The target is a transcriptional regulator of the Rrf2 family, from a bacterium of the candidate phyla.

Target sequence: MYKICLIYEMATRKVGFMKMSTRSRYGLRMLLDLARYPRDQFIPLRVIASKLGLSKKYLERIARTLESHDLITAVKGVKGGYQLKDDPTGIKISEVLSALEGNLALSECLTTDCARQDDCLASRFWIKLGQNISSYLDRQTLADLMKEA

Starting design, a 63-residue minibinder: GGKLMTEEEFEKRNDELEKKFEEVFKKHDSGEISDEETEELLEELNKRFHELHKEYLKSLANQ

Computed backbone of the complex, before any changes:
């Protein structure tokens, strides 16, 4: 009884790790907003921040992460701003989330040295779920999300 | 209705919130707070930021 409750608590905590961070939610929103502009246009940070209702300091930090992963291009100066690096059809959502979240662990079992990890039904469930999520995210592009809006 | 927020009051409160964002990032960059603590603080600051902007937009609409 007690061990079953502990397993249930661990599973629900790992499901909680699927919650999108604030950084990921606003980073994706930033990319979607940039995708609405012509690709040869640089959009000032203030314009993007105003549209998203977001702090310029926070958005600047998100933008640095996106740029370091080659998702956007930044140009300094009065006429500067941000633009998408690639066409939205070429930007996979898995790439965006990987850049903003880093490694995602769906279950503690996926990150521990369990001697029976390959034979554990709970561990196999989490592995299959992770693979399905990854496959879905790999097939989704920024352009696909723009259509759903 | 209520008392309307002036542009000057909005800018002052907005600047105060922006300073708080900067403080959180400085603490995170120095290692003083963890990634999880940072996310919690940013979530709270974003809520306050959103509420401030909604309040100001409401004031503009009532002018």
């Amino acid at each position: 009884m007690y061990k079953i409750c502990l397993i249930y608590e661990m599973a629900t905590r790992k499901v909680g790790f699927m919650k999108m961070s604030t950084r990921s939610r606003y980073g994706l929103r930033m990319l979607l907003d940039l995708a609405r502009y012509p690709r040869d246009q640089f959009i000032p940070l203030r314009v993007i921040a105003s549209k998203l209702g977001l702090s310029k300091k926070y958005l600047e930090r998100i933008a640095r992460t996106l740029e370091s992963h080659d998702l956007i291009t930044a140009v300094k100066g009065v006429k500067g701003g941000y633009q998408l690096k690639d066409d939205p059809t070429g930007i996979k959502i898995s790439e965006v989330l990987s850049a903003l979240e880093g490694n995602l662990a769906l279950s503690e079992c996926l990150t521990t040295d369990c001697a029976r990890q390959d034979d554990c039904l709970a561990s196999r469930f989490w592995i299959k779920l992770g693979q399905n999520i990854s496959s879905y995210l790999d097939r989704q592009t920024l352009a696909d999300l723009m259509k759903e809006a | 209705g209520g008392k309307l927020m002036t542009e000057e009051e909005f800018e002052k409160r907005n600047d105060e919130l922006e300073k708080k964002f900067e403080e959180v990032f400085k603490k995170h960059d120095s290692g003083e707070i963890s990634d999880e603590e940072t996310e919690e603080l940013l979530e709270e600051l974003n809520k306050r930021f959103h509420e401030l902007h909604k309040e100001y937009l409401k004031s503009l609409a009532n002018q």

The target site comprises helical residues Thr22, Arg23, Tyr26, Lys56, Lys57, Tyr58, Arg61 and Arg64, and loop residues Lys19, Ser21, Gly53, Leu54, Ser55, Asn103 and Leu104. The binder faces it with two helices.

Binding was never measured, and all structures and outcomes described here are computed predictions. Each trial makes replacements in the incumbent, the best binder so far, and is compared with it.

## Trial 1

Phe21 to Ile and Glu22 to Ala are made together in binder helix 1. Phe21 rests against target Ser55 and Tyr58, and Glu22 against target Lys57. Predicted affinity decreases. Ile21 only grazes the target, Ala22 has no lasting contact, and binder Phe25 and His28 each lose an interaction. The smaller side chains probably leave the interface underfilled, though their effects cannot be separated.

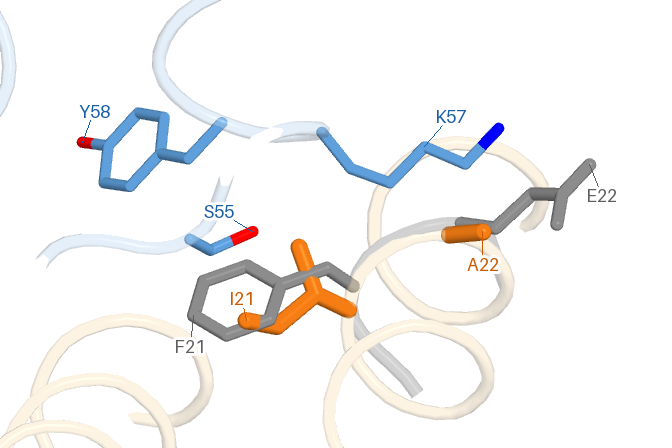
Phe21 to Ile and Glu22 to Ala beside target Ser55, Lys57 and Tyr58, with old side chains gray, new ones orange and target residues blue. Only one of the repeated predictions is pictured each time, with dashes for its possible hydrogen bonds; the description keeps to bonds found in a majority of the models.

## Trial 2

Glu18 to His replaces a helix 1 residue that hydrogen-bonds to target Ser55 and the backbone of Lys56 and Lys57. The variant ranks far lower and cannot be placed reliably on the target. A carboxylate is well suited to accepting bonds from a hydroxyl and backbone amides at once, which histidine probably cannot reproduce.

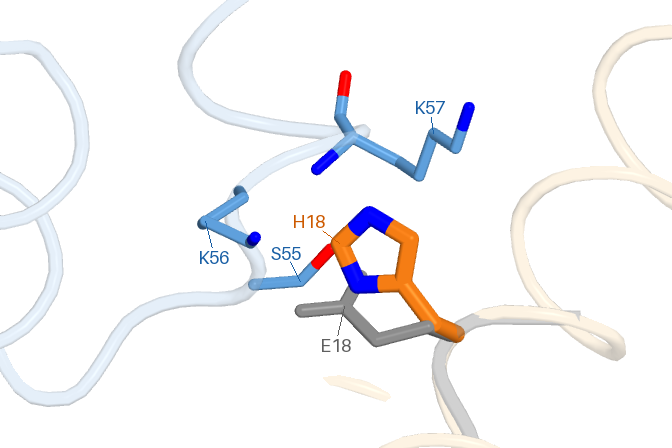
Glu18 to His, overlaid on the incumbent's pose, with target Ser55, Lys56 and Lys57.

## Trial 3

Asp29 to Asn in helix 1 accompanies Asn46 to Ser in helix 2. Asp29 forms a salt bridge with target Arg61, while Asn46 lies against target Tyr58. The modelled interaction gets much weaker, and no dependable complex emerges. Neutralizing the acid opposite an arginine is a plausible cause, but the shorter Ser46 may contribute.

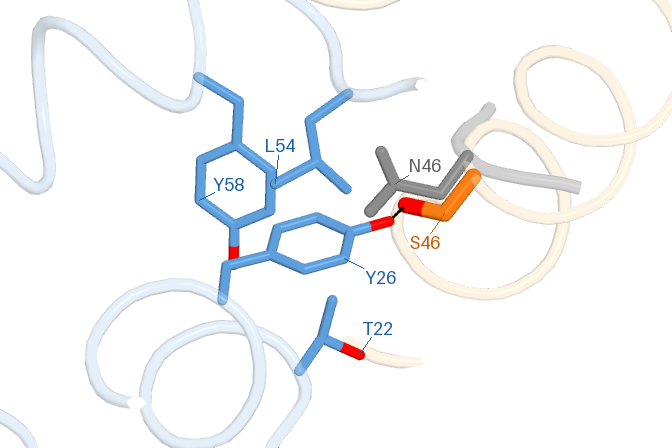
Asn46 to Ser with target Thr22, Tyr26, Leu54 and Tyr58.

## Trial 4

Glu18 to Asp shortens the acid that binds target Ser55 through Lys57, and Phe49 to Lys replaces a helix 2 ring covering target Leu54 and Ser55. Predicted affinity decreases sharply, leaving the binder's position uncertain. Aspartate may fall short of the target backbone, and lysine brings positive charge to an already basic site.

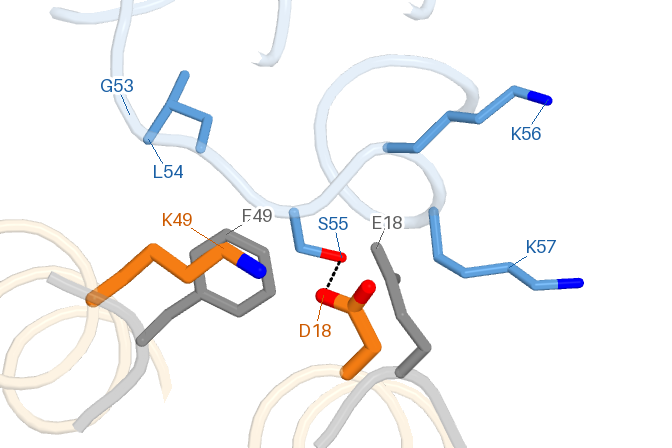
Glu18 to Asp and Phe49 to Lys with target Gly53 through Lys57.

## Trial 5

Glu18 to Asn puts a neutral amide in place of the acid bonded to target Ser55 and the adjoining backbone. This is predicted to weaken binding greatly. No reliable arrangement is found. Asparagine can form hydrogen bonds, so the result suggests that glutamate's reach, charge or both are needed.

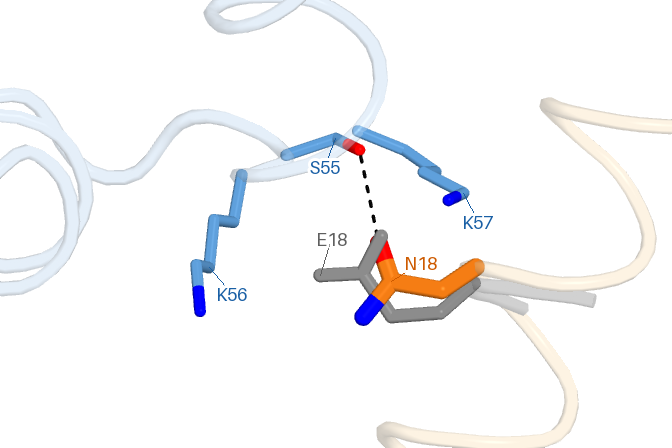
Glu18 to Asn with target Ser55, Lys56 and Lys57.

## Trial 6

Glu18 to Asp is paired with His28 to Asp, both in helix 1. Glu18 engages target Ser55 through Lys57, and His28 hydrogen-bonds to target Arg61. The design ranks far lower, with no well-defined placement. An acid near Arg61 seems chemically reasonable, so suspicion falls on the shortened residue 18, although neither replacement is tested alone.

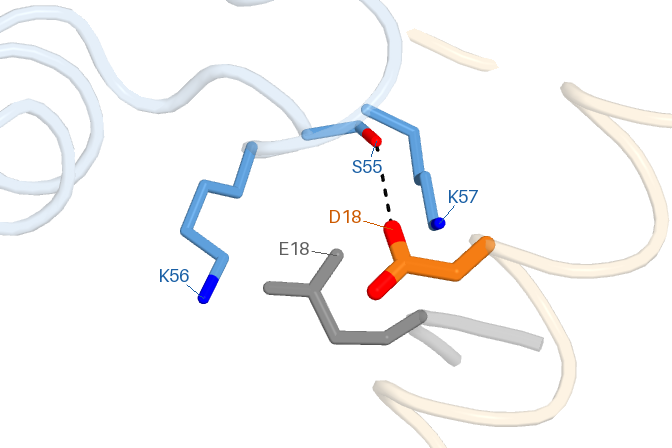
Glu18 to Asp with target Ser55, Lys56 and Lys57.

## Trial 7

The replacements are Glu18 to Tyr and Phe25 to Lys. Glu18 bonds to the target's Ser55 region, while Phe25, further along helix 1, contacts target Lys57, Tyr58 and Arg61. The modelled interaction gets weaker. The binder docks differently, with Tyr18 against target Trp126 and Lys25 against target Ala122, which suggests that the pair no longer suits the original site.

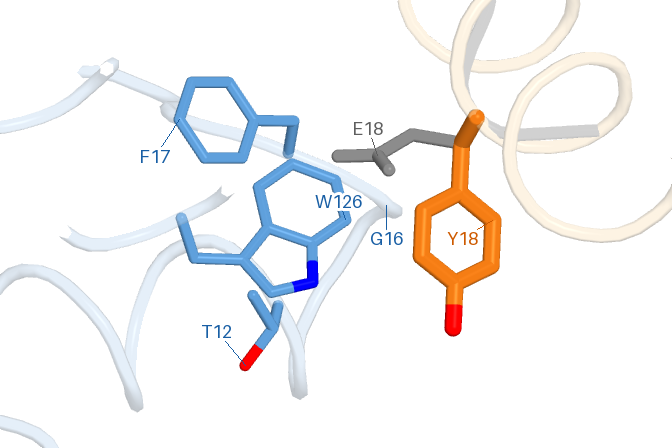
Glu18 to Tyr, with the old binder overlaid on the variant's pose, near target Thr12, Gly16, Phe17 and Trp126.

## Trial 8

Leu42 to Ala trims a helix 2 side chain that touches target Tyr58. Predicted affinity increases, and the variant becomes the incumbent. Ala42 still meets that tyrosine, binder Asp29 gains a salt bridge with target Arg64, and binder Phe25 loses contact with target Lys57. The small methyl group may let the helices settle more favorably around the tyrosine ring.

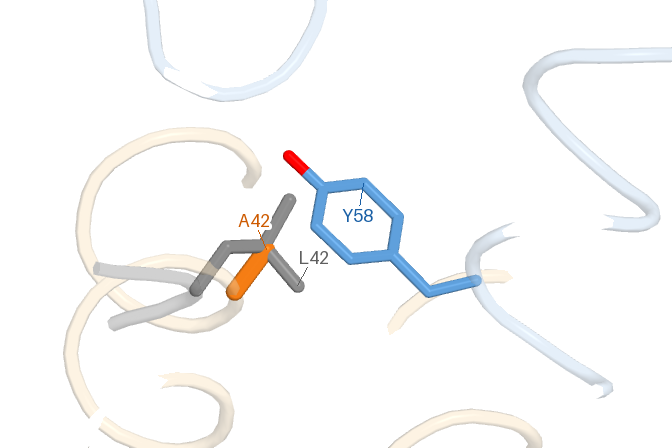
Leu42 to Ala with target Tyr58.

## Trial 9

Asp29 to Ala is combined with His50 to Tyr. Asp29 now pairs with target Arg61 and Arg64, and His50 in helix 2 hydrogen-bonds to target Tyr26 and the Gly53 backbone. The pair is predicted to weaken binding severely, and the resulting geometry is unreliable. Lost charge pairing, a bulkier ring at position 50, or both could be responsible.

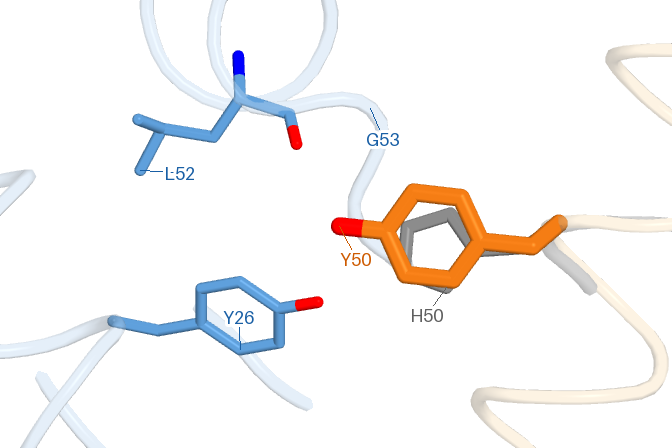
His50 to Tyr, overlaid on the incumbent's pose, with target Tyr26, Leu52 and Gly53.

## Trial 10

Phe21 to Tyr adds a hydroxyl to the ring against target Ser55 and Tyr58, while Asp29 to Met replaces the partner of target Arg61 and Arg64. Predicted affinity decreases steeply, and the binder has no settled position. Methionine cannot form salt bridges and the hydroxyl may be hard to bury, so either could explain the loss.

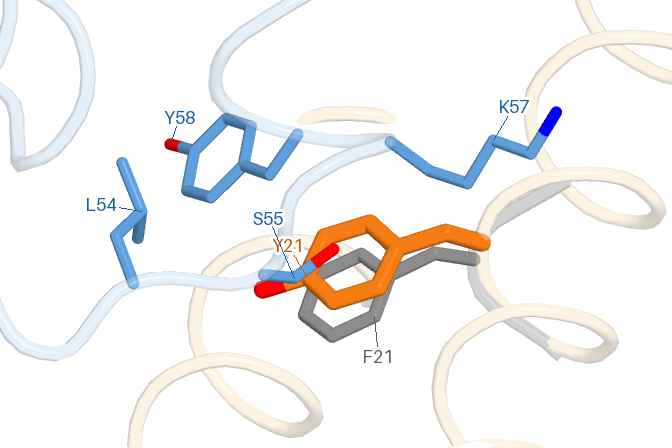
Phe21 to Tyr, overlaid on the incumbent's pose, with target Leu54, Ser55, Lys57 and Tyr58.

## Trial 11

Phe25 to Tyr comes with Glu43 to Ser. Phe25 sits against target Tyr58 and Arg61, and Glu43 in helix 2 hydrogen-bonds to target Thr22. This combination ranks much lower and yields no trustworthy complex. The added hydroxyl may disturb the packing, or serine may be too short to reach the target.

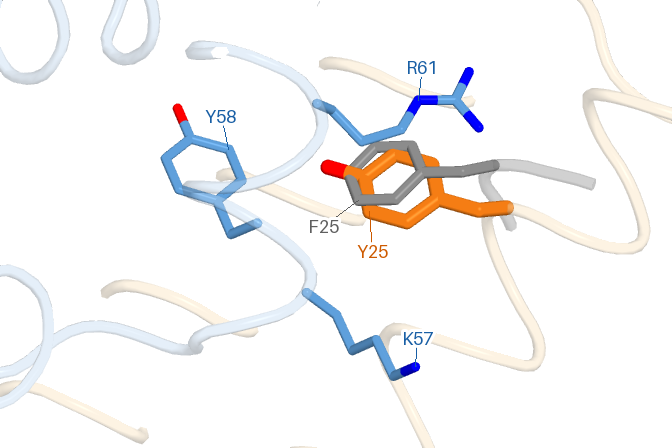
Phe25 to Tyr with target Lys57, Tyr58 and Arg61.

## Trial 12

Helix 2 receives Asn46 to Gln and Glu55 to His. In the incumbent, Asn46 hydrogen-bonds to target Tyr26, and binder Glu55 has no stable contact. The modelled interaction gets stronger, and both replacements are carried forward. Gln46 bonds to the backbone of target Gly53 and Ser55 and lies against Leu54 and Tyr58, while binder Glu39 gains a bond to the target Arg23 backbone. His55 stays unengaged, so glutamine's longer reach is a plausible but unisolated cause.

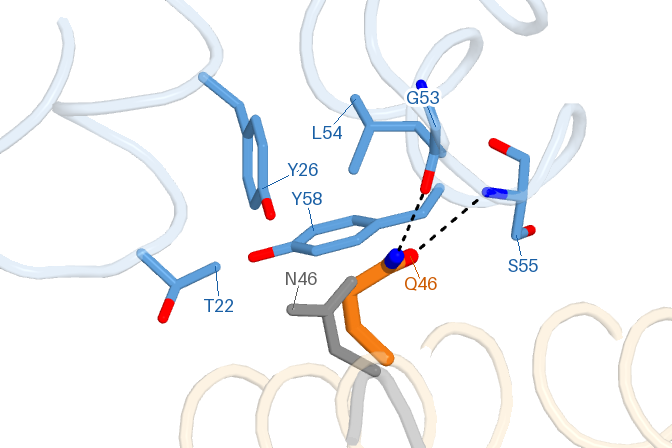
Asn46 to Gln with target Tyr26, Gly53, Leu54, Ser55 and Tyr58.

## Trial 13

Thr38 to Glu changes a helix 2 residue with no lasting contact, and Gln46 to Thr changes the one bonded to the target Gly53 and Ser55 backbone. The variant ranks higher and becomes the incumbent. Glu38 forms salt bridges with target Arg23 and Arg61, whereas Thr46 only brushes the surface and binder Glu39 loses its bond to the Arg23 backbone. The new charge pairing may outweigh the lost bonds, though the replacements are not tested separately.

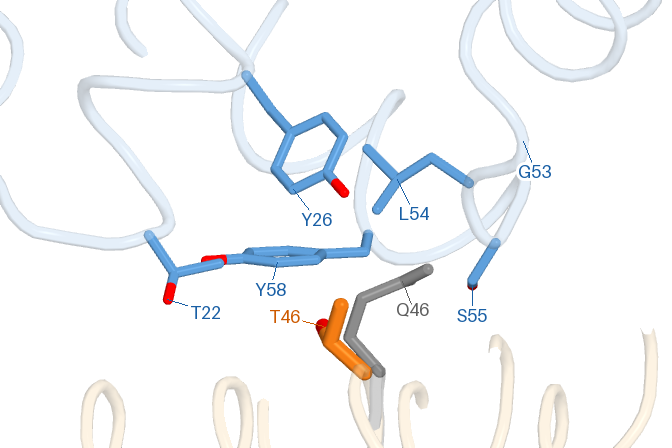
Gln46 to Thr with target Thr22, Tyr26, Gly53, Leu54, Ser55 and Tyr58.

## Trial 14

Phe25 to Lys, this time alone, replaces the ring against target Tyr58 and Arg61. Predicted affinity decreases greatly, and the binder cannot be positioned with confidence. Lysine probably gives up the flat packing surface while being repelled by nearby target arginines.

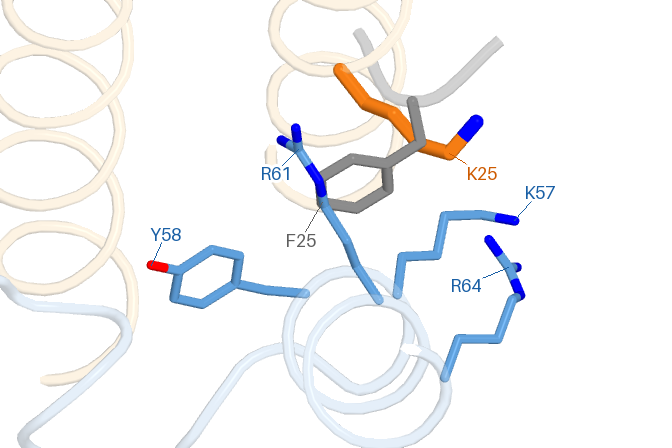
Phe25 to Lys with target Lys57, Tyr58, Arg61 and Arg64.

## Trial 15

Phe21 to Gln exchanges the ring on target Ser55 and Tyr58 for a polar side chain. The replacement is predicted to weaken binding. Gln21 retains only the Tyr58 contact. Binder His53 now touches target Gly53, but binder His28, Asp29 and Glu38 lose their links to target Arg61, Arg64 and Arg23, respectively. The phenyl ring appears to help align these more distant pairs.

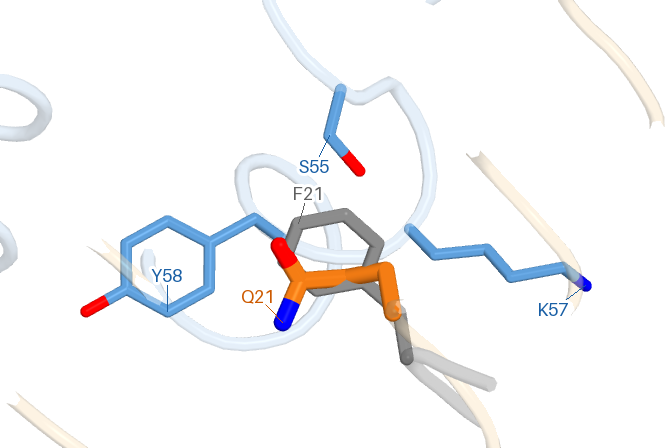
Phe21 to Gln with target Ser55, Lys57 and Tyr58.

## Trial 16

Glu22 to Ser replaces an acid that now forms a salt bridge with target Lys57. Predicted affinity is essentially unchanged, and the incumbent stays. Ser22 scarcely reaches the lysine, while binder Glu39 gains a salt bridge with target Arg23. The original bridge may contribute little, or the new one may compensate.

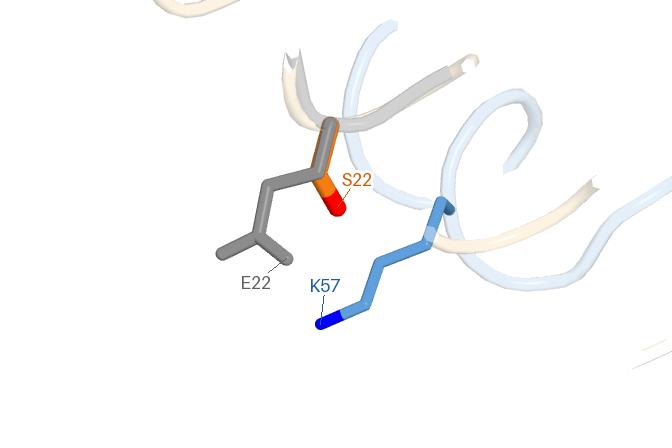
Glu22 to Ser, with the old binder overlaid on the variant's pose, beside target Lys57.

## Trial 17

His28 to Asn alters a hydrogen-bond partner of target Arg61, and Leu41 to Lys alters a helix 2 residue with no stable contact. The variant ranks about level with the incumbent and is not adopted. Asn28 preserves the bond, which may explain the tolerance, and Lys41 remains unengaged. Binder Glu43 loses a salt bridge with target Lys19 at no evident cost.

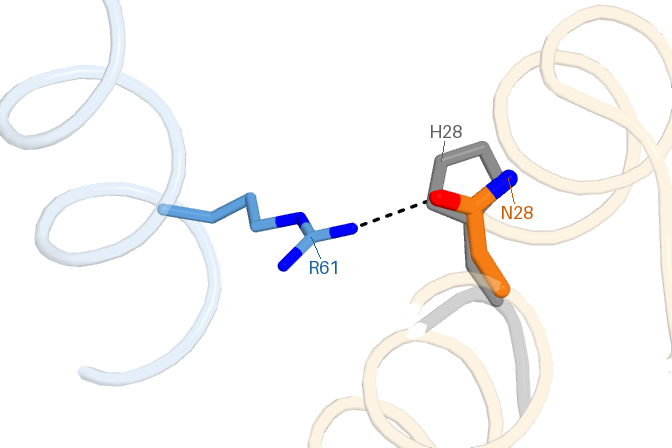
His28 to Asn with target Arg61.

## Trial 18

Glu16 to Gln joins Glu22 to Ser in helix 1. Glu16 has no persistent partner, while Glu22 pairs with target Lys57. The modelled interaction stays about as strong, so neither replacement is kept. Gln16 remains free, Ser22 only skims the lysine, and the bridge from binder Glu43 to target Lys19 again disappears. Both salt bridges seem dispensable.

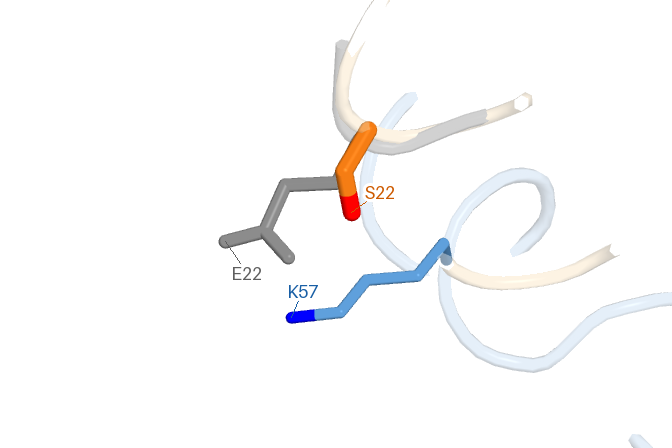
Glu22 to Ser with target Lys57.

## Final design

The best design comes from trial 13 and ranks far higher than the start. It carries Thr38 to Glu, Leu42 to Ala, Asn46 to Thr and Glu55 to His, and its interface is predicted with confidence.

Final sequence: GGKLMTEEEFEKRNDELEKKFEEVFKKHDSGEISDEEEEELAEELTKRFHELHKHYLKSLANQ

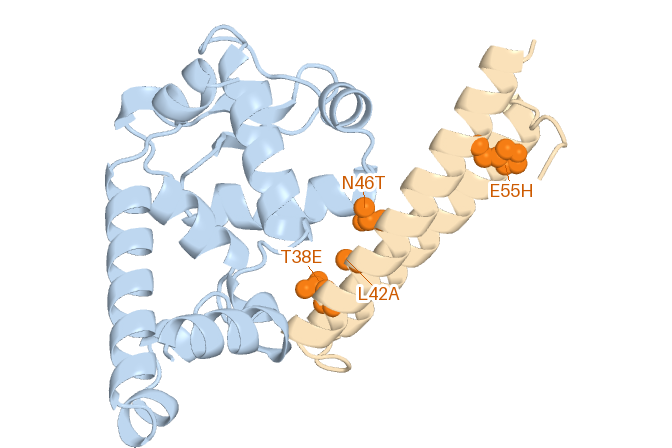
The final complex, with the target pale blue, the binder pale orange and side chains that differ from the start as orange spheres.

The predictions favor a binder that packs around target Tyr58 and offers acids to the surrounding basic residues. Binder position 18 calls for glutamate, which reaches target Ser55 and the Lys56 and Lys57 backbone. Phenylalanines at 21 and 25 and a small alanine at 42 suit the tyrosine. Binder Asp29 and Glu38 pair with the target arginines, and binder Phe49 and His50 meet the loop around target Gly53, although the evidence for these four comes from paired replacements. Binder position 22 tolerates serine, and position 28 tolerates asparagine.

The predictions argue against shortening or neutralizing binder Glu18, removing the charge of Asp29, or making the interface phenylalanines more polar, especially by placing lysine against this positively charged surface.